Designing a minibinder against a probable deoxycytidylate deaminase

The target, a probable deoxycytidylate deaminase from Bilateria, or possibly one domain of it: MNGTGDRNSKRTDFLEWQEYFMAVAFLAAKRSKDPCTQVGACIVNDDNVIVGIGYNGMPKGCDDDAFSWAKKSQNRRDNKHLYEVFFLVCHAELNAILNKNCSDIKGCTIYVALFPCNECAKVIIQSGIKEVVYMSDKHAHKCNTIASKKMLNAANVKYR

The starting binder, 63 residues long: PPPLYTKREVFNFFMSMFISFVRATADDDDDGEMTADDERALPFLSRVYSVVVRHNPDRIKDD

Predicted complex (target, then binder):
């Protein structure tokens, strides 16, 4: 009998913790109503328990019917709303931190597909999160990302 | 309980996750080129798909 039928041995094809938590972040992104950018975030404590999940979206009570998701407008009058999504949308990291199901997330790790922007880096630092695990920093050359890394480095928050 | 999904339906869901990732990381000037980040994300999601399918034989049927 070969080893493939050995029910007394543990399986070796299970997801590692980091794979699992990043997959949760990708799944959370599927909740986003943003037509262009869907991002999720997953916060985990030292016992490998998920303590917060979030995705990008309008603040509670800011109905999609009242606000535009468009980045750019088709005419000049609508251009005052051109950056409405940019100013109004809560990022996945912020929502994950605010959705925490415990009083304190100090020392936790946050999993995100896209490296945090400068505003989310502030919230990550102030929440006491110790580590950021990301899939992409494709916008690493942008001022927002450079500022994020500068703040995270100064605050001794790891990112990998 | 009866199977909820086929393997093809589950695969399509994970591919939609990959597409969302590519869109979230794309610049306006991006010509749809595979980046190093895309090349990391695809095998990651493929592995998650494989584990999910393998671990749910009663709920995910062959096509």
């Amino acid at each position: 009998m070969n080893g493939t039928g050995d029910r007394n041995s543990k399986r070796t094809d299970f997801l590692e913790w980091q794979e699992y938590f990043m997959a949760v972040a990708f799944l959370a992104a599927k909740r986003s109503k943003d037509p262009c950018t869907q991002v999720g975030a997953c916060i985990v404590n030292d016992d490998n328990v998920i303590v917060g999940i979030g995705y990008n979206g309008m603040p509670k009570g800011c109905d999609d019917d009242a606000f535009s998701w468009a980045k750019k407008s088709q005419n000049r009058r609508d251009n005052k709303h051109l950056y409405e999504v940019f100013f109004l949308v809560c990022h996945a990291e912020l929502n994950a931190i605010l959705n925490k199901n415990c009083s304190d997330i100090k020392g936790c790790t946050i999993y995100v597909a896209l490296f945090p922007c400068n505003e989310c880096a502030k919230v990550i630092i102030q929440s006491g999160i110790k580590e950021v695990v990301y899939m992409s920093d494709k916008h690493a050359h942008k001022c927002n990302t450079i500022a994020s890394k500068k703040m995270l480095n100064a605050a001794n928050v790891k990112y990998r | 309980p009866p199977p909820l999904y086929t393997k093809r339906e589950v695969f399509n869901f994970f591919m939609s996750m990959f597409i969302s990732f590519v869109r979230a990381t794309a610049d306006d000037d991006d010509d749809g080129e595979m980046t190093a980040d895309d090349e990391r994300a695809l095998p990651f999601l493929s592995r998650v798909y494989s584990v999910v399918v393998r671990h749910n034989p009663d709920r995910i049927k062959d096509d």

The site combines a helical stretch of the target, including Glu19, Ala23, Phe26, Leu27 and Lys30, with loops around Arg11 to Leu15, Pro35 to Val39, Ala113 and Met135 to Lys142. The binder meets it with two helices and the loop between them. Every structure and binding verdict here comes from computation, with no experiment behind it. Each step makes substitutions in the baseline, the best binder so far, and since they come in groups, none can be judged alone.

What happens when R23K, D27Q and R47Q are made together? The variant underperforms the starting binder in silico. Originally, binder Arg23 and Asp27 hydrogen bond to the target's Pro35 backbone and His139, respectively. Binder Arg47 forms a salt bridge with target Glu19 and a hydrogen bond to the Phe14 backbone. Glutamine cannot supply that salt bridge, which may matter, but the variant cannot be placed reliably, so its contacts are unknown.

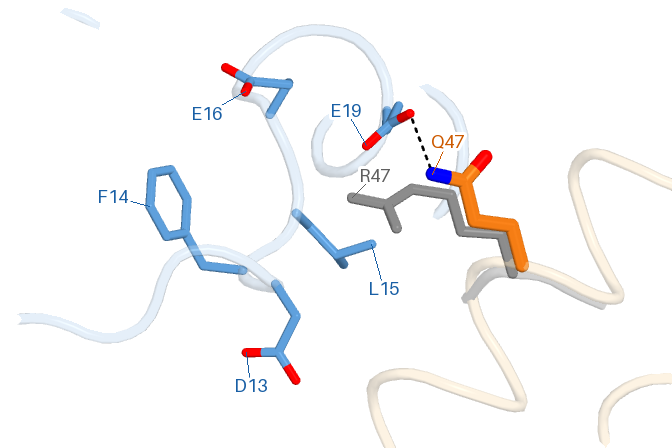
R47Q near target Phe14 and Glu19, with the old side chain in gray, the new one in orange and target residues in blue. These views use one predicted model apiece and draw its polar contacts as dashes; a bond that most other predictions lack is treated as absent in the text.

How does the binder fare with R23W and V48Y? The pair is predicted to destabilize the complex severely. Besides replacing the arginine that reaches target Pro35, it enlarges Val48, which sits in the binder's second helix against target Leu15 and Ala23. No dependable structure emerges, though a tyrosine ring could plausibly crowd a space suited to valine.

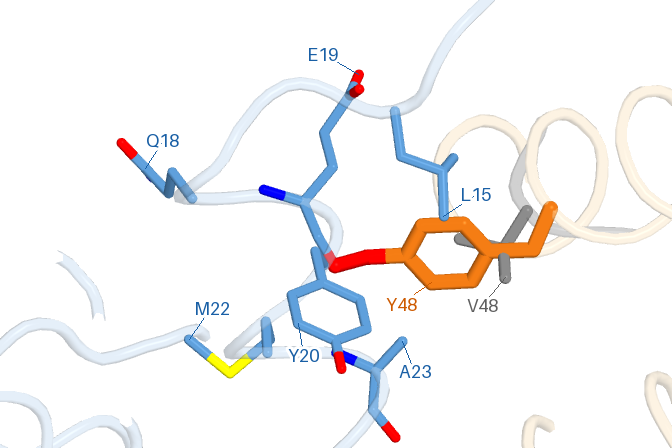
V48Y with target Leu15, Glu19 and Ala23.

What do F21L and R54Q do? They are expected to hurt. Phe21, in the binder's first helix, nestles among target Phe26, Ala113, Met135 and Ser136, while Arg54, in the second, pairs with target Asp13. Leucine offers less surface and glutamine no charge. Either loss could contribute, but the new arrangement is too uncertain to tell.

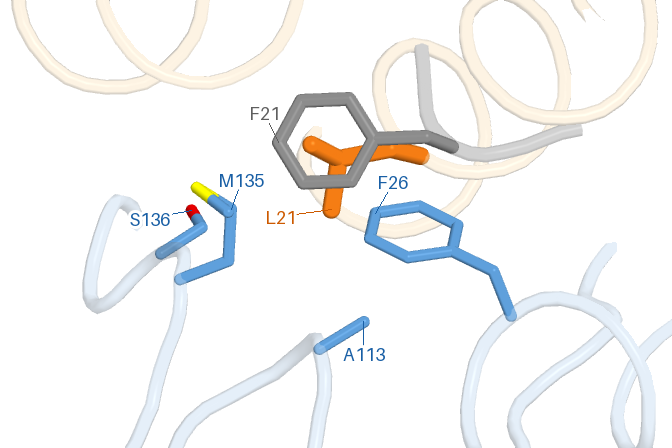
F21L among target Phe26, Ala113, Met135 and Ser136.

What comes of R23L with H55F? This version scores below the baseline, which is still the starting binder. Binder His55 hydrogen bonds to target Arg11 and Asp13 and rests against Phe14. Phenylalanine keeps a ring but cannot make those bonds, just as leucine cannot replace the bond from binder Arg23 to target Pro35. This is chemical inference, since the model settles on no trustworthy placement.

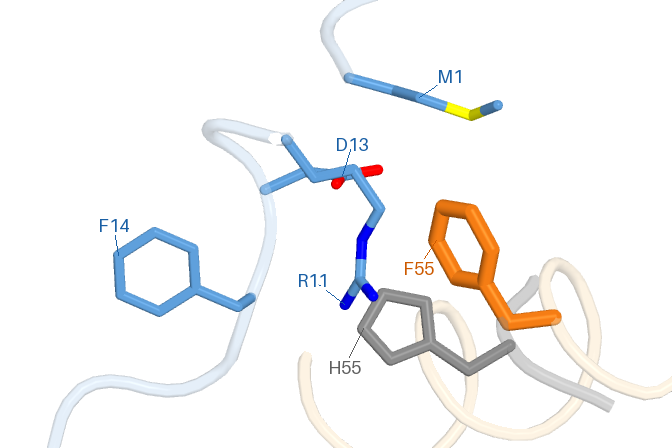
H55F beside target Arg11, Asp13 and Phe14.

What is the effect of R40K and H55N? Together they are predicted to stabilize the complex, and both enter the baseline. In the binder's second helix, Lys40 retains arginine's hydrogen bond to the target Met135 backbone, though with less close contact. Asn55 keeps the bond to target Arg11 but gives up Asp13 and Phe14. Binder Thr25 shifts its backbone bond from target Lys138 to His139, which binder Asp27 now also leans against. With the substituted residues touching less than before, the contacts do not readily explain the gain.

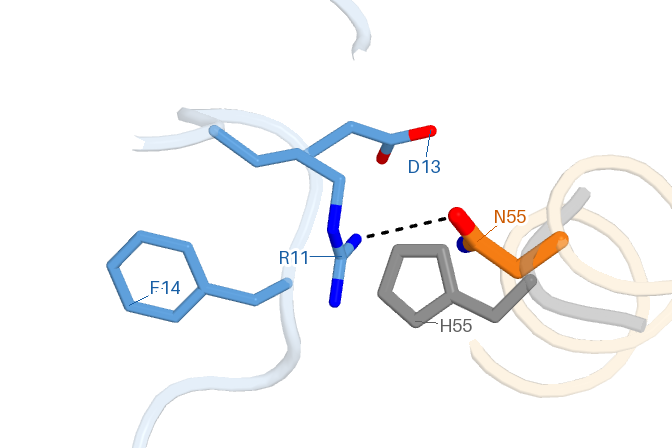
H55N beside target Arg11, Asp13 and Phe14.

How do F21L and F44V compare with the new baseline? They score far below it. Binder Phe44, in the second helix, spans target Glu19, Met22, Ala23, Phe26 and Met135, sharing the last two with binder Phe21. The variant has no reliable modelled position, but shrinking both rings would probably hollow out the hydrophobic center of the interface.

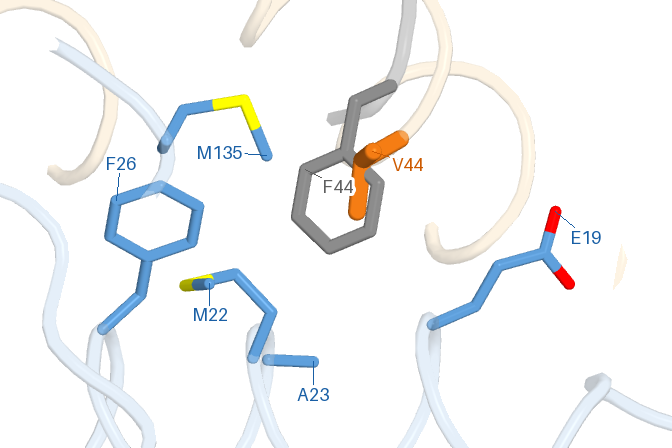
F44V with target Glu19, Met22, Ala23, Phe26 and Met135.

What follows from R54L and N55R? The design underperforms badly in silico. In the baseline, binder Arg54 forms a salt bridge with target Asp13, and Asn55 hydrogen bonds to target Arg11. Moving the positive charge along by one residue may both lose the bridge and repel Arg11, although no convincing structure is available to check this.

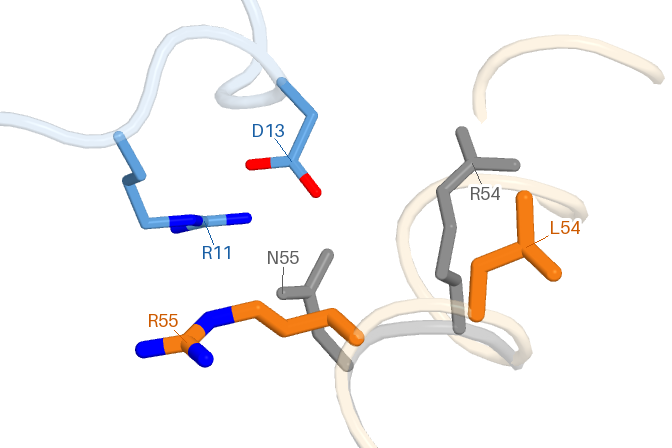
R54L and N55R near target Arg11 and Asp13.

What about M17F with A41G? The combination is expected to hurt considerably. Met17, in the binder's first helix, lies across target Phe26, Leu27 and Lys30, and Ala41, in the second, touches target Met135. A rigid ring may fit less easily than flexible methionine, and glycine tends to weaken helices. Both ideas remain guesses, because the variant's placement is unresolved.

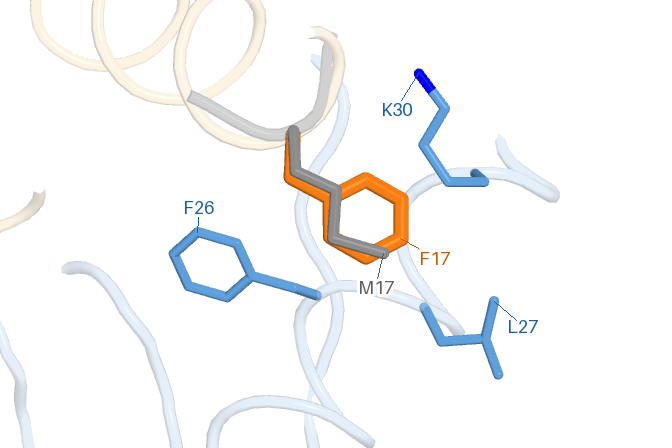
M17F near target Phe26, Leu27 and Lys30.

Where do F13L and A26R leave the design? It outperforms the baseline in silico, and both substitutions are kept. In the binder's first helix, Phe13 rests on target Leu27 and Lys30, whereas Leu13 makes no consistent contact. In the binder's loop, Arg26 only grazes target Lys138 and His139, as alanine does. Binder Asp27 loses its close contact with target His139, and Asp37 loses a bond to the Lys138 backbone. None of this accounts for the improvement.

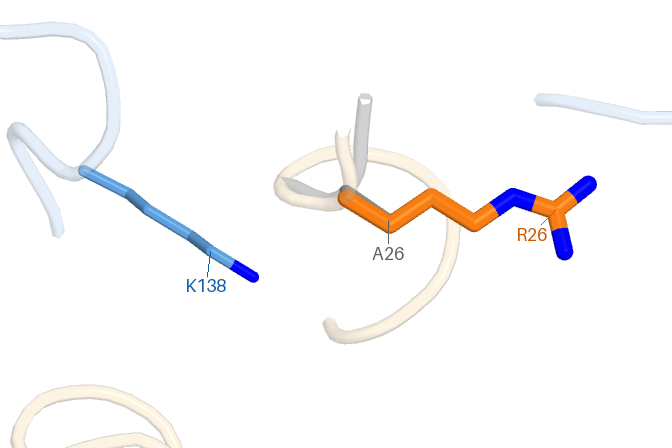
A26R near target Lys138.

What do D28F and R54V bring? They are predicted to destabilize the complex. Asp28, in the binder's loop, forms salt bridges with target Lys71 and Lys72 in the baseline, while Phe28 finds no lasting partner. Binder Val54 merely brushes target Asp13, where arginine makes a salt bridge. The lost charge pairs probably outweigh any relief from binder Asp37 no longer sitting close to the like charge of target Asp137.

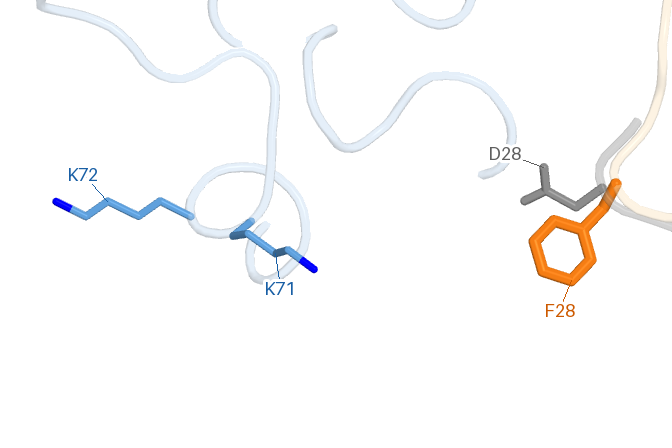
D28F near target Lys71 and Lys72.

How does R26D work out alongside V48Y? The result scores far below the baseline and yields no credible structure. Binder Arg26 only skims target Lys138 and His139, whereas Val48 fits against target Leu15 and Ala23. Tyr48 has now appeared in separate large setbacks with different partners, which suggests crowding, though the charge reversal may contribute.

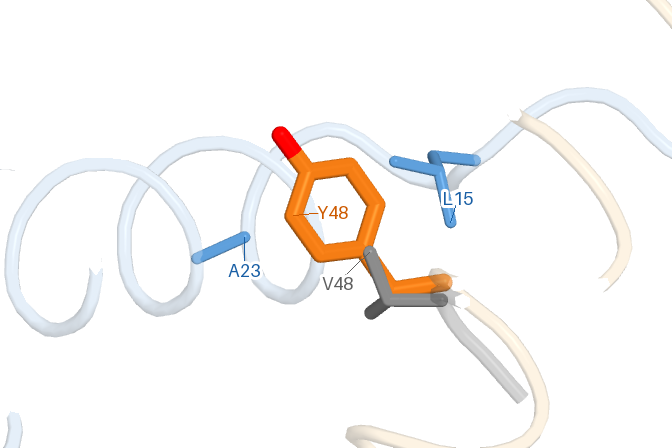
V48Y with target Leu15 and Ala23.

What results from T25E, F44Y and R47H? The set is expected to hurt a great deal. Binder Tyr44 keeps phenylalanine's neighbors and adds hydrogen bonds to the backbone of target Glu19 and Ala23. Glu25, in the binder's first helix, touches target Leu114 and Lys138, its backbone bond moving from Lys138 to His139. Binder His47 hydrogen bonds to target Glu19 but loses arginine's salt bridge and its bond to Phe14. Elsewhere, binder Asp38 gains a salt bridge with target Lys138, and Arg23 leaves target Cys36. The additions may not repay the loss of Arg47, or the cost of burying a hydroxyl.

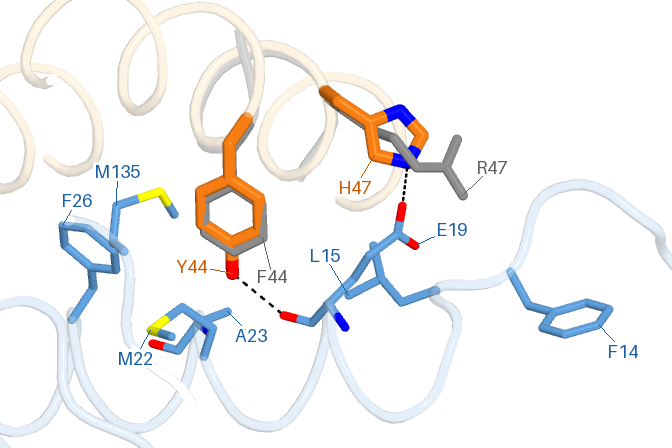
F44Y and R47H with target Phe14, Glu19, Ala23 and Phe26.

What do D37G, L45M and N55Q add up to? They are predicted to destabilize the complex greatly. Binder Gly37 escapes the repulsion from target Asp137 but gives up aspartate's hydrogen bond and close fit with Ser136. Binder Met45 meets target Phe26 as leucine does, and Gln55 keeps the bond to target Arg11 while adding one to Asp13. The glycine, which may also loosen the second helix, is the likeliest cause.

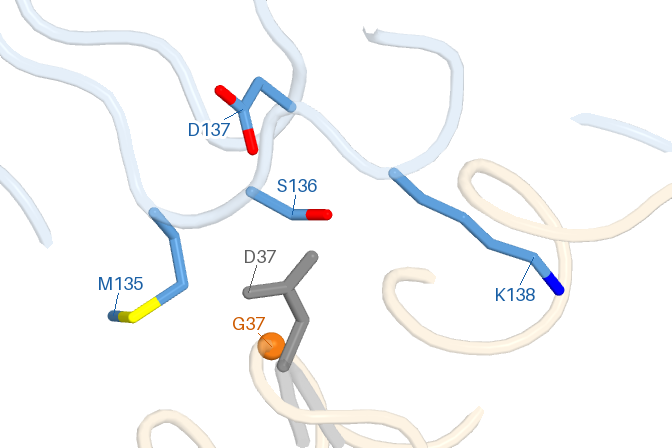
D37G near target Met135, Ser136 and Asp137.

How does the design respond to S20D, D27S and A41G? It underperforms by a wide margin in silico. In the binder's first helix, Ser20 hydrogen bonds to target Lys30 and Gln38; Asp20 forms a salt bridge with Lys30 but no longer bonds to Gln38. Binder Ser27 loses aspartate's salt bridge with target Lys142, and Gly41, like alanine, makes only faint contact. Although binder Asp38 gains a salt bridge with target Lys138, Asp37 and Lys40 lose their bonds to target Ser136 and Met135, perhaps because glycine unsettles their helix.

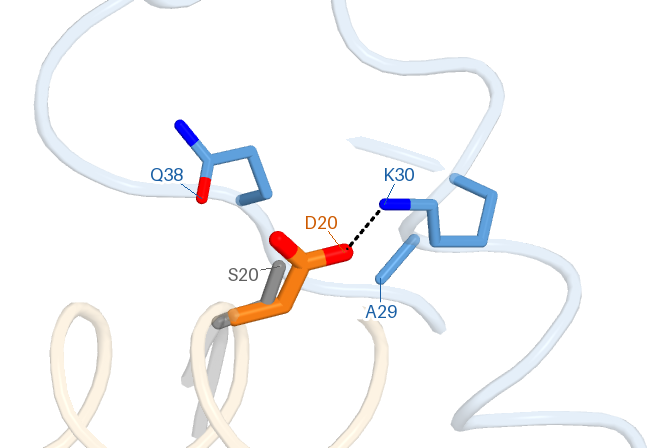
S20D beside target Lys30 and Gln38.

What is the outcome of T25D, R26D and R47K? The variant scores below the baseline. Binder Asp25 trades a backbone bond to target Lys138 for bonds to Thr37 and His139, and also touches Leu114, while Asp26 stays peripheral. Binder Phe21, Val22 and Asp37 gain hydrogen bonds with target Lys138, and Arg23 loses touch with target Cys36. Binder Lys47 preserves the salt bridge with target Glu19 but not the bond to the Phe14 backbone, hinting that charge alone cannot replace arginine there.

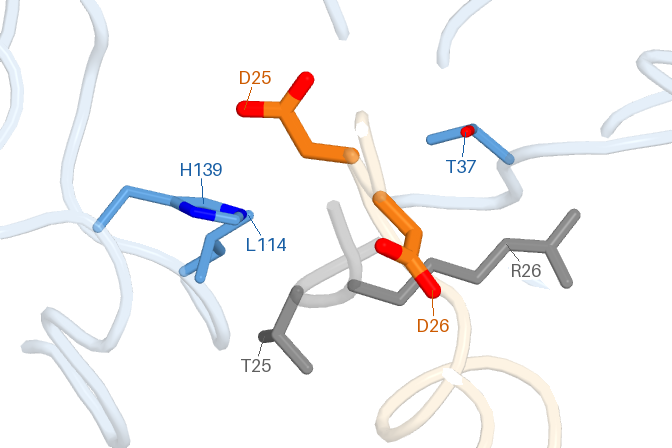
T25D and R26D near target Thr37, Leu114 and His139, with the old binder overlaid on the new pose.

What changes with L4T, D38E and P43A? They are expected to help, and all join the baseline. Position 4 lies in a binder loop and positions 38 and 43 in the second helix, and none holds a consistent contact with the target before or after. Binder Arg23 regains its hydrogen bond to the target Pro35 backbone. The benefit may be indirect, since alanine and glutamate suit a helix better than proline and aspartate.

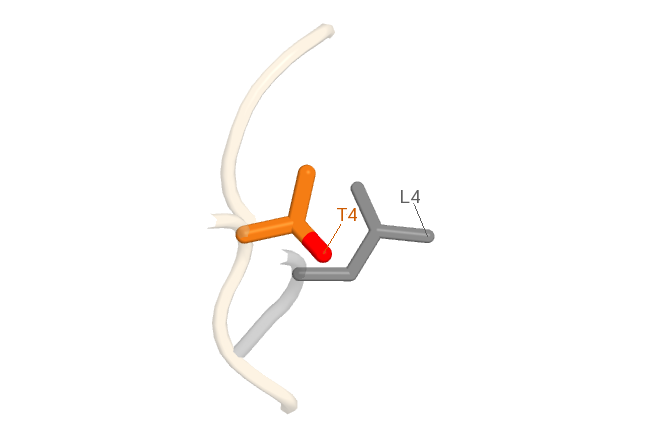
L4T, with no target residue near enough to be drawn.

This design is the best overall. Carrying L4T, F13L, A26R, D38E, R40K, P43A and H55N, it scores far above the starting binder and has a confidently predicted interface.

Its sequence: PPPTYTKREVFNLFMSMFISFVRATRDDDDDGEMTADEEKALAFLSRVYSVVVRNNPDRIKDD

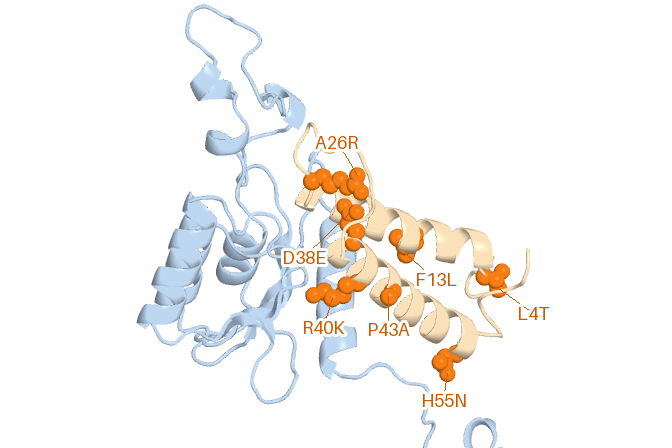
The whole final complex, with the target in pale blue, the binder in pale orange and side chains that differ from the start as orange spheres.

So what does this target want from a binder? The predictions favor a hydrophobic center, with binder Met17, Phe21, Phe44 and Leu45 gathered around target Phe26, and compact valines at 48 and 51 against target Leu15. Around it, they favor arginines at binder positions 23, 47 and 54, facing target Pro35, Glu19 and Asp13, and aspartates at 27 and 30 for target Lys142 and Lys138. Binder Ser16 and Ser20 supply hydrogen bonds to target Lys30, Asp37 to Ser136, Lys40 to Met135 and Asn55 to Arg11.

Although no substitution is tested alone, the predictions argue against shrinking the central rings, putting tyrosine at 48, placing glycine in the second helix or replacing those arginines. Extra contacts do not guarantee a better result, and the predicted gains come with the hydrophobic center intact and the changes at its margins or away from the target.